# Shaping a minibinder against a Streptomyces STAS domain

The target is a STAS domain-containing protein from Streptomyces, and the sequence used here may be one domain of it. The site of interest is a surface made of helices and adjoining loops.

Target sequence: MDEPVTPSFGTGPHTVRLALTGDLDYDSCAELLERVRRALDDGGEVQELHLDCRELGLVDSMGLSTLLQIHRSACRDGIALHLADVGPALRRLLELTGTYEYLTTPRQYEPPAESGHGRS

The binder is a 66-residue miniprotein with this starting sequence: GPPPRWLNVLRMKPSGEWYAFPYDGALDEKFEELEEEIEDMSEEEAIERFREVAEELGAELRIVYV

Predicted structure:
């Protein structure tokens, strides 16, 4: 019976989608971090970050560290991270390292501290 | 939600750094403090500290070298 009483932002949910292509390794990790940071900053009201892994190549330990950093950063900002189309090689790495649940379990986000007036 | 069942810890080969990854975001602040605490510890001391934290949380410690 009770409906959400929090004022809406009037725009609905915002999702940022990034396609991961090629290998994620020592040479490419910094560029990905910058792509993610810029996309989230430009989005403004991002609630979900979707990383599409369908075209992702090999991921080494630096690549794994990068995914972990992205997850932590998104969680700090209340952004839910989703890994889409995880291939067998990446899945195997996540399972062998015990990081699968950590990277796929949404963290609690904090409720908005202010509705309607946060930026003016 | 259910309490965390394990404390997963990674040691990253390229840097030798430790990452501790709880399931529950309410633990993030505790683990940020823990990571600062262990920066100056030996590997054996850090493992012992992770064990103490796991026991406090009622969790099982898993350490993986990557």
């Amino acid at each position: 019976m009770d409906e959400p009483v929090t004022p809406s932002f009037g725009t609905g949910p915002h999702t940022v989608r990034l396609a991961l292509t090629g290998d994620l390794d020592y040479d490419s990790c910094a560029e990905l971090l910058e792509r993610v940071r810029r996309a989230l900053d430009d989005g403004g009201e991002v609630q979900e970050l979707h990383l599409d892994c369908r075209e992702l190549g090999l991921v080494d330990s630096m690549g794994l560290s990068t995914l972990l950093q992205i997850h932590r950063s998104a969680c700090r900002d209340g952004i839910a991270l989703h890994l889409a189309d995880v291939g067998p090689a990446l899945r195997r790495l996540l399972e062998l390292t015990g990081t699968y649940e950590y990277l796929t379990t949404p963290r609690q986000y904090e409720p908005p501290a202010e509705s309607g007036h946060g930026r003016s | 939600g259910p309490p965390p069942r394990w404390l997963n810890v990674l040691r990253m080969k390229p840097s030798g750094e430790w990452y501790a990854f709880p399931y529950d975001g309410a633990l993030d602040e505790k683990f940020e403090e823990l990571e600062e605490e262990i920066e100056d510890m030996s590997e054996e001391e850090a493992i012992e500290r992770f064990r103490e934290v796991a026991e406090e949380l009622g969790a099982e410690l898993r350490i993986v070298y990557v």

None of these binders has been made or tested, so every structure and binding effect is a prediction. Each variant is compared with the working design, the best one so far. The starting design has no reliable placement on the target, so its contacts are unknown.

## 1. Position 12, M to Y

Binder M12 lies in the first strand. What does the substitution M to Y at position 12 do?

The variant ranks worse, and its placement is still uncertain. Tyrosine replaces a flexible, nonpolar chain with a ring tipped by a hydroxyl, and this result alone cannot say which feature is responsible.

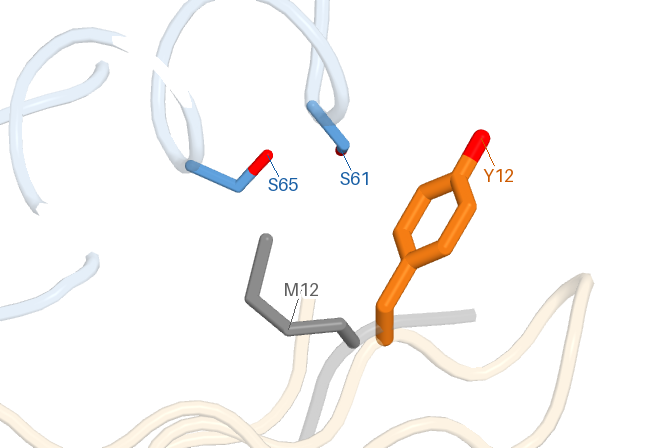
M to Y at position 12 near target S61 and S65, with the old side chain gray, the new one orange and target residues blue. These views use one predicted model apiece and draw its polar contacts as dashes; a bond that most other predictions lack is treated as absent in the text.

## 2. Position 20, A to W

On the second strand, binder A20 carries just a methyl group. Does the bulk added by A to W at position 20 matter?

Predicted binding is about the same, so alanine stays. No dependable contact emerges for the large indole ring.

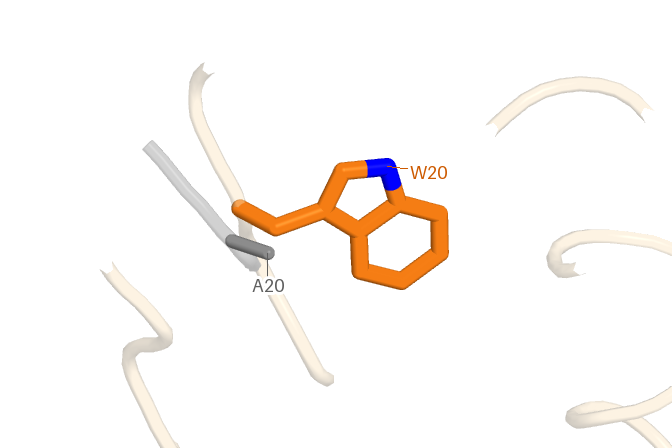
A to W at position 20, with no target residue near enough to draw.

## 3. Position 20, A to G

What if the same methyl group is removed, with A to G at position 20?

This variant is predicted to bind worse and has no settled interface. Since tryptophan is tolerated here, the cost may come from glycine's backbone flexibility, which tends to destabilize strands.

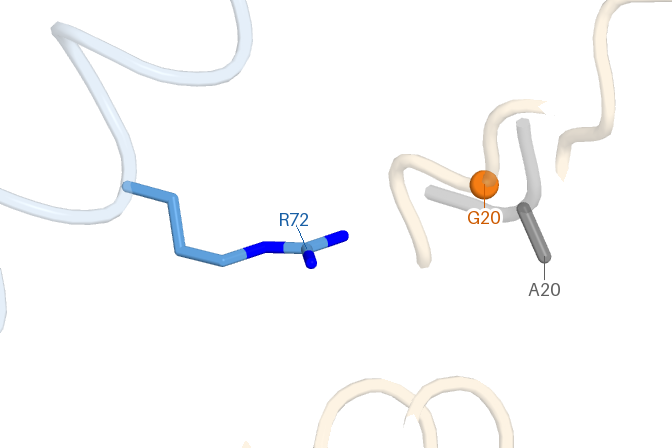
A to G at position 20 beside target R72, with the old binder overlaid on the new pose.

## 4. Position 24, D to N

Binder D24 sits in a loop, with no known partner. How does D to N at position 24, which keeps the shape but removes the charge, fare?

It ranks about level with the working design and is not kept. The charge seems to matter little while the binder lacks a defined placement.

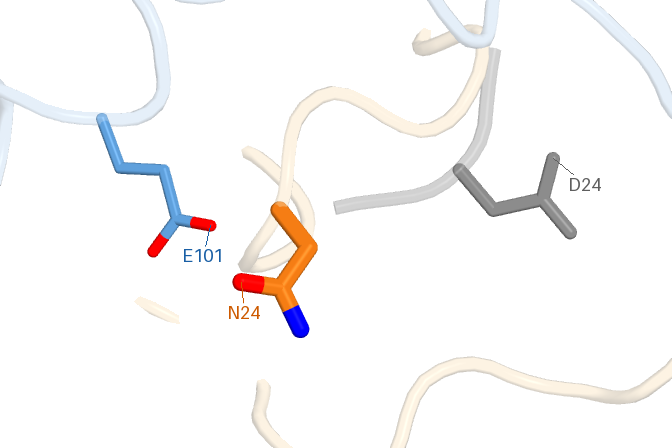
D to N at position 24 beside target E101, with the old binder overlaid on the new pose.

## 5. Position 10, L to T

Binder L10 is a nonpolar residue of the first strand. What follows from L to T at position 10?

The design ranks worse, with its contacts unresolved. Threonine generally suits strands, but it is shorter and more polar, so leucine's hydrophobic surface may be missed.

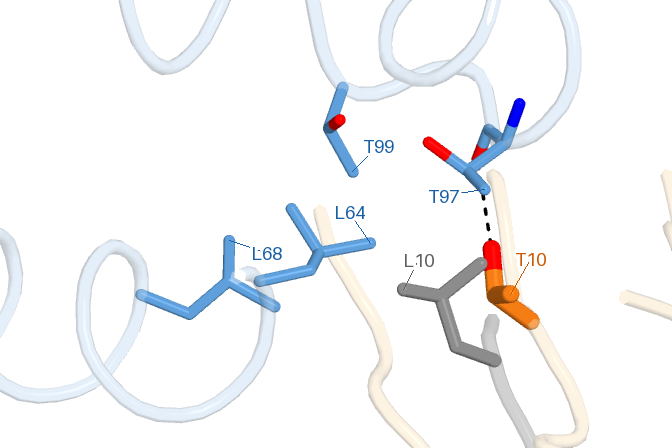
L to T at position 10 with target L64, L68, T97 and T99.

## 6. Position 8, N to E

Earlier in that strand is the neutral amide of N8. How does a negative charge, from N to E at position 8, affect the binder?

It is predicted to bind worse. Glutamate adds length as well as charge, and there is no trustworthy interface to show which matters.

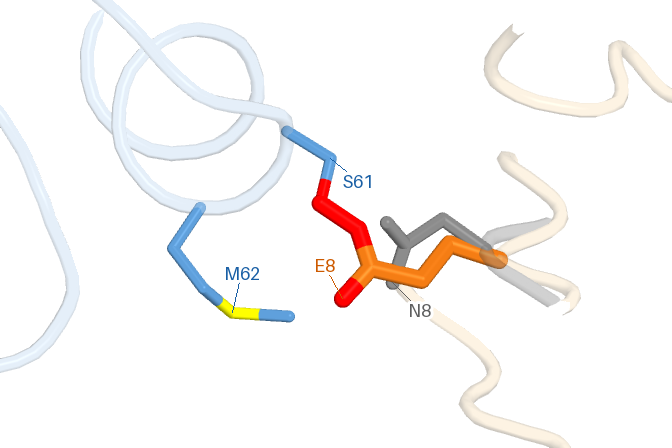
N to E at position 8 near target S61 and M62, with the old binder superposed on the new pose.

## 7. Position 10, L to R

The partners of binder L10 are still unknown. What happens with L to R at position 10?

Arginine ranks worse and leaves the placement in doubt. A long, charged side chain is plausibly a poor substitute for a compact hydrophobic one.

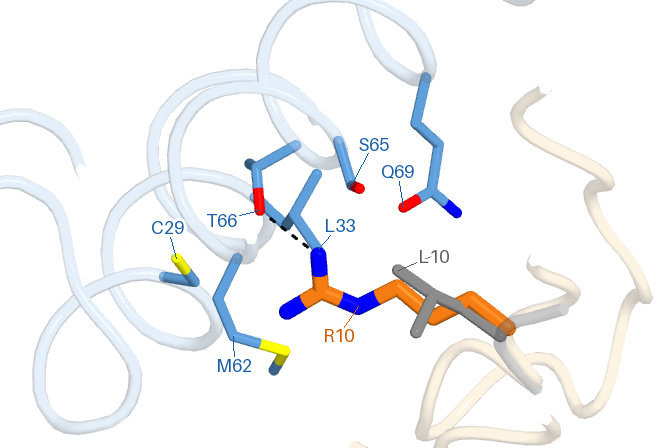
L to R at position 10 among target C29, L33, M62, S65, T66 and Q69, with the old binder superposed on the new pose.

## 8. Position 66, V to R

V66 ends the binder, in its third strand. Does V to R at position 66 change the prediction?

Yes, the variant is predicted to bind worse. No firm contacts explain this, though trading a small, strand-favoring side chain for a flexible charged one may contribute.

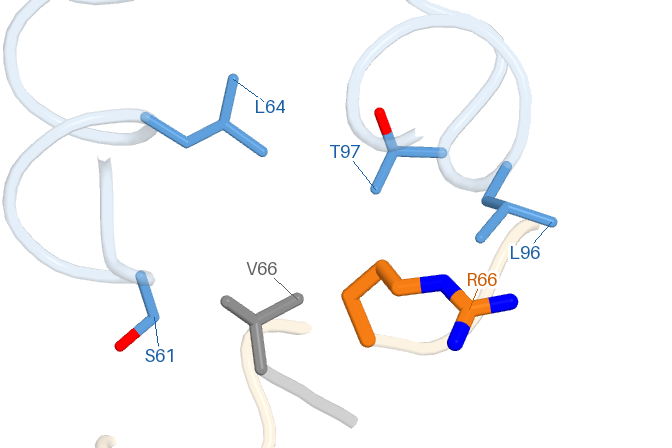
V to R at position 66 with target S61, L64, L96 and T97.

## 9. Position 8, N to T

Back in the binder's first strand, what comes of N to T at position 8, which stays small, polar and neutral?

The result ranks worse, again without a convincing placement. Both replacements lose to asparagine, so charge alone is unlikely to explain the preference.

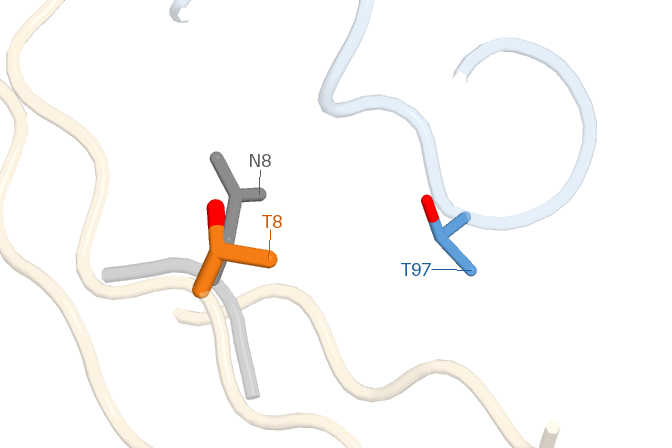
N to T at position 8 near target T97, with the old binder overlaid on the new pose.

## 10. Position 14, P to V

Binder P14 constrains the loop after the first strand. What is the effect of P to V at position 14?

The ranking hardly moves, and proline is retained. The interface remains undefined, and the loop apparently tolerates either residue.

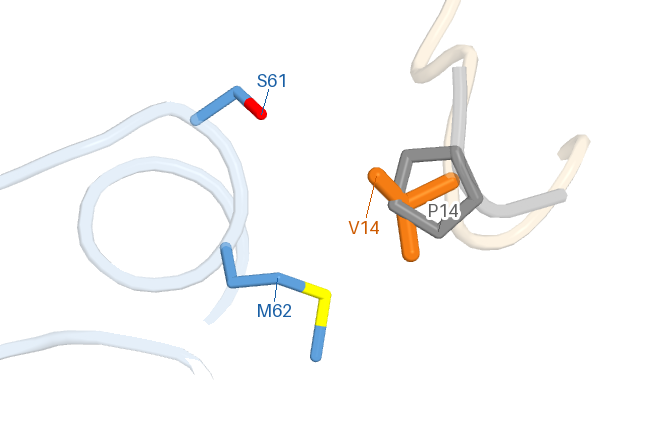
P to V at position 14 with target S61 and M62.

## 11. Position 10, L to F

How does an aromatic ring compare with the first strand's leucine, in L to F at position 10?

Phenylalanine is predicted to bind worse, with no contacts that can be trusted. Being hydrophobic is apparently not enough here, and size or shape may also count.

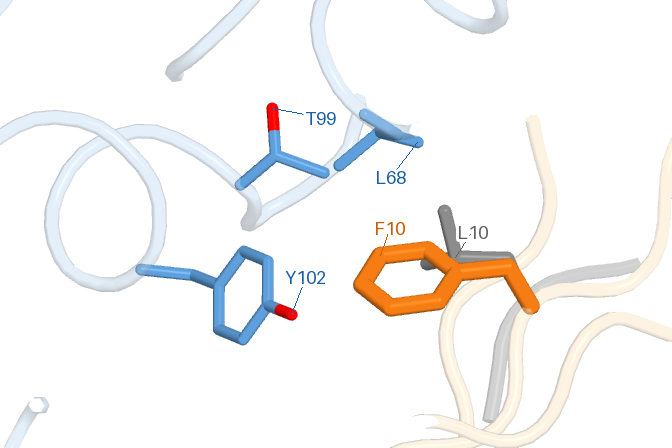
L to F at position 10 near target L68, T99 and Y102, with the old binder overlaid on the new pose.

## 12. Position 10, L to W

What about a double ring in place of that leucine, with L to W at position 10?

It ranks worse, and the placement stays unresolved. Leucine now outranks threonine, arginine and two aromatics, which suggests a preference for a medium-sized aliphatic side chain.

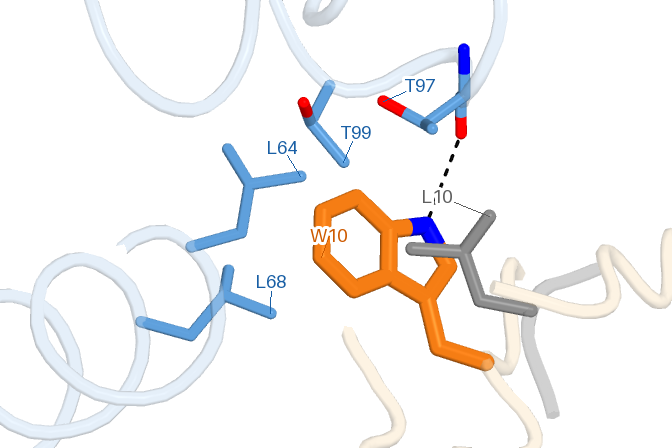
L to W at position 10 with target L64, L68, T97 and T99.

## 13. Position 12, M to F

The working design is still the starting sequence, in which M12 has no assignable contacts. What does M to F at position 12 bring?

This variant is predicted to bind better and becomes the working design. The binder now has a credible placement, with F12 resting against target S61, L64, S65 and L68 along one face of a helix.

A rigid, nonpolar ring probably covers the two leucines better than flexible methionine does. Tyrosine differs only by a hydroxyl yet ranks below methionine, so that group may be too large for the spot or too costly to strip of water.

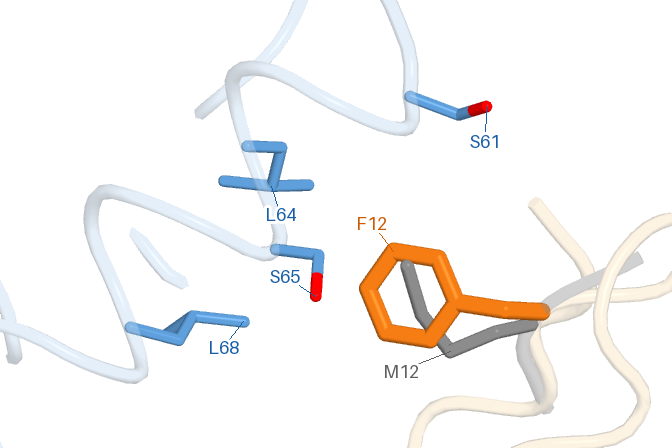
M to F at position 12 with target S61, L64, S65 and L68.

## 14. Position 19, Y to H

With F12 in place, binder Y19 on the second strand lies against target L68, R72 and Y102. It also forms hydrogen bonds with R72, Y102 and the backbone of L68. How does Y to H at position 19 compare?

It ranks worse, so tyrosine stays. H19 keeps only the packing against L68. The smaller ring likely cannot span the distance that tyrosine's ring and hydroxyl cover between these target residues.

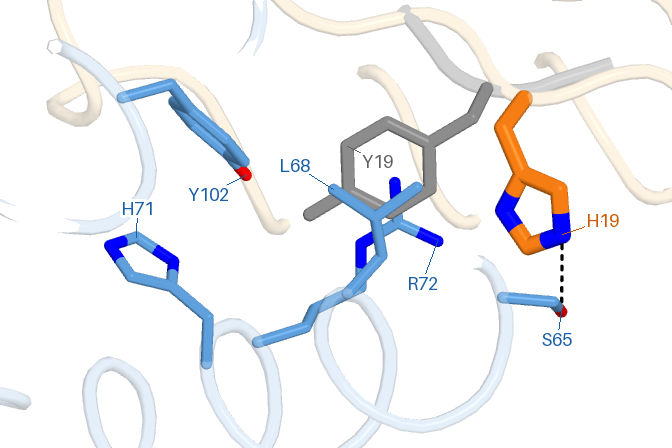
Y to H at position 19 with target S65, L68, H71, R72 and Y102.

## 15. Position 10, L to R

In the working design, binder L10 now sits against target T97. What does L to R at position 10 do in this setting?

The variant is predicted to bind far worse, and the binder no longer has a reliable placement. Arginine probably brings a charge where close, nonpolar packing is preferred, in line with the earlier substitutions here. Leucine is kept.

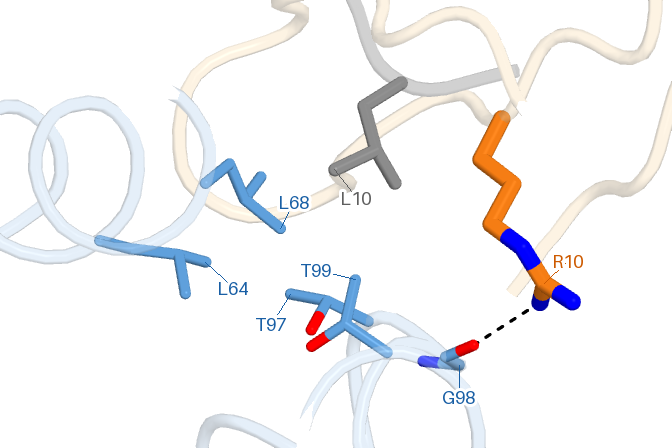
L to R at position 10 with target L64, L68, T97, G98 and T99.

## 16. Position 22, P to Y

Binder P22, in the loop after the second strand, only grazes target Y102. What results from P to Y at position 22?

The variant ranks far better and is carried forward. Y22 also makes only glancing contact with Y102, so its contacts do not explain the gain. One possibility is that removing proline's backbone constraint lets neighboring binder residues settle against the target.

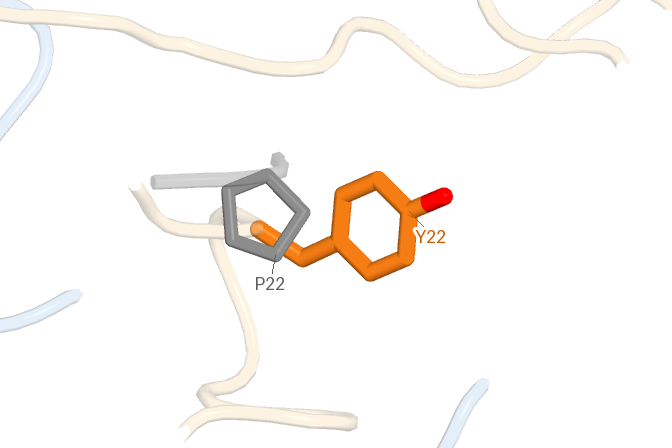
P to Y at position 22, with no target residue within drawing range.

## What the target asks of a binder

The best design combines M to F at position 12 with P to Y at position 22. It ranks far better than the start, and its interface is predicted with confidence.

Final sequence: GPPPRWLNVLRFKPSGEWYAFYYDGALDEKFEELEEEIEDMSEEEAIERFREVAEELGAELRIVYV

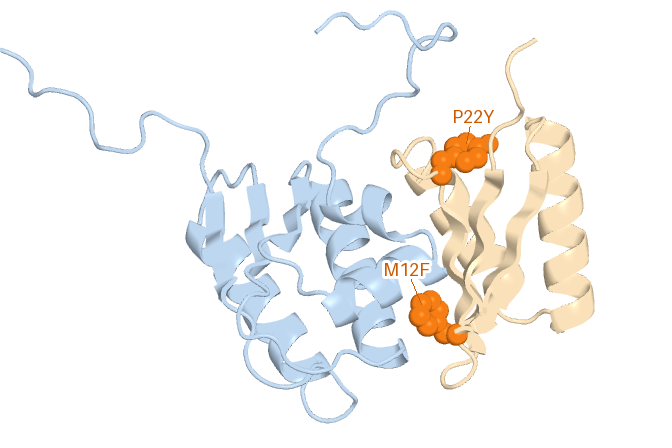
The final complex, with the target pale blue, the binder pale orange and the changed side chains, F12 and Y22, as orange spheres.

The predictions favor nonpolar and aromatic side chains presented from the binder's strands. Position 12 does best with phenylalanine over target S61, L64, S65 and L68, and position 10 with leucine against T97. Position 19 favors tyrosine, which packs with target L68, R72 and Y102 and hydrogen-bonds to the last two. Binder F21 covers target G98, T99 and Y102, while binder V66 meets S61.

Polar contacts gather on target R72 and Y102. R72 forms a hydrogen bond with the backbone of binder A20, packs against E32 and makes a salt bridge with E35, while Y102 packs and hydrogen-bonds with binder D28. The binder's loop places Y23 against target E101 and D24 against Y109, and it strongly favors tyrosine over proline at position 22. Binder positions 21, 23, 28, 32 and 35 are never varied, so their roles rest on the modelled structure alone.

The predictions argue against tyrosine at position 12, histidine at 19, and threonine, phenylalanine, tryptophan or arginine at 10. Glycine at 20, arginine at 66, and glutamate or threonine at 8 also rank worse, although those comparisons come from designs with no reliable placement on the target.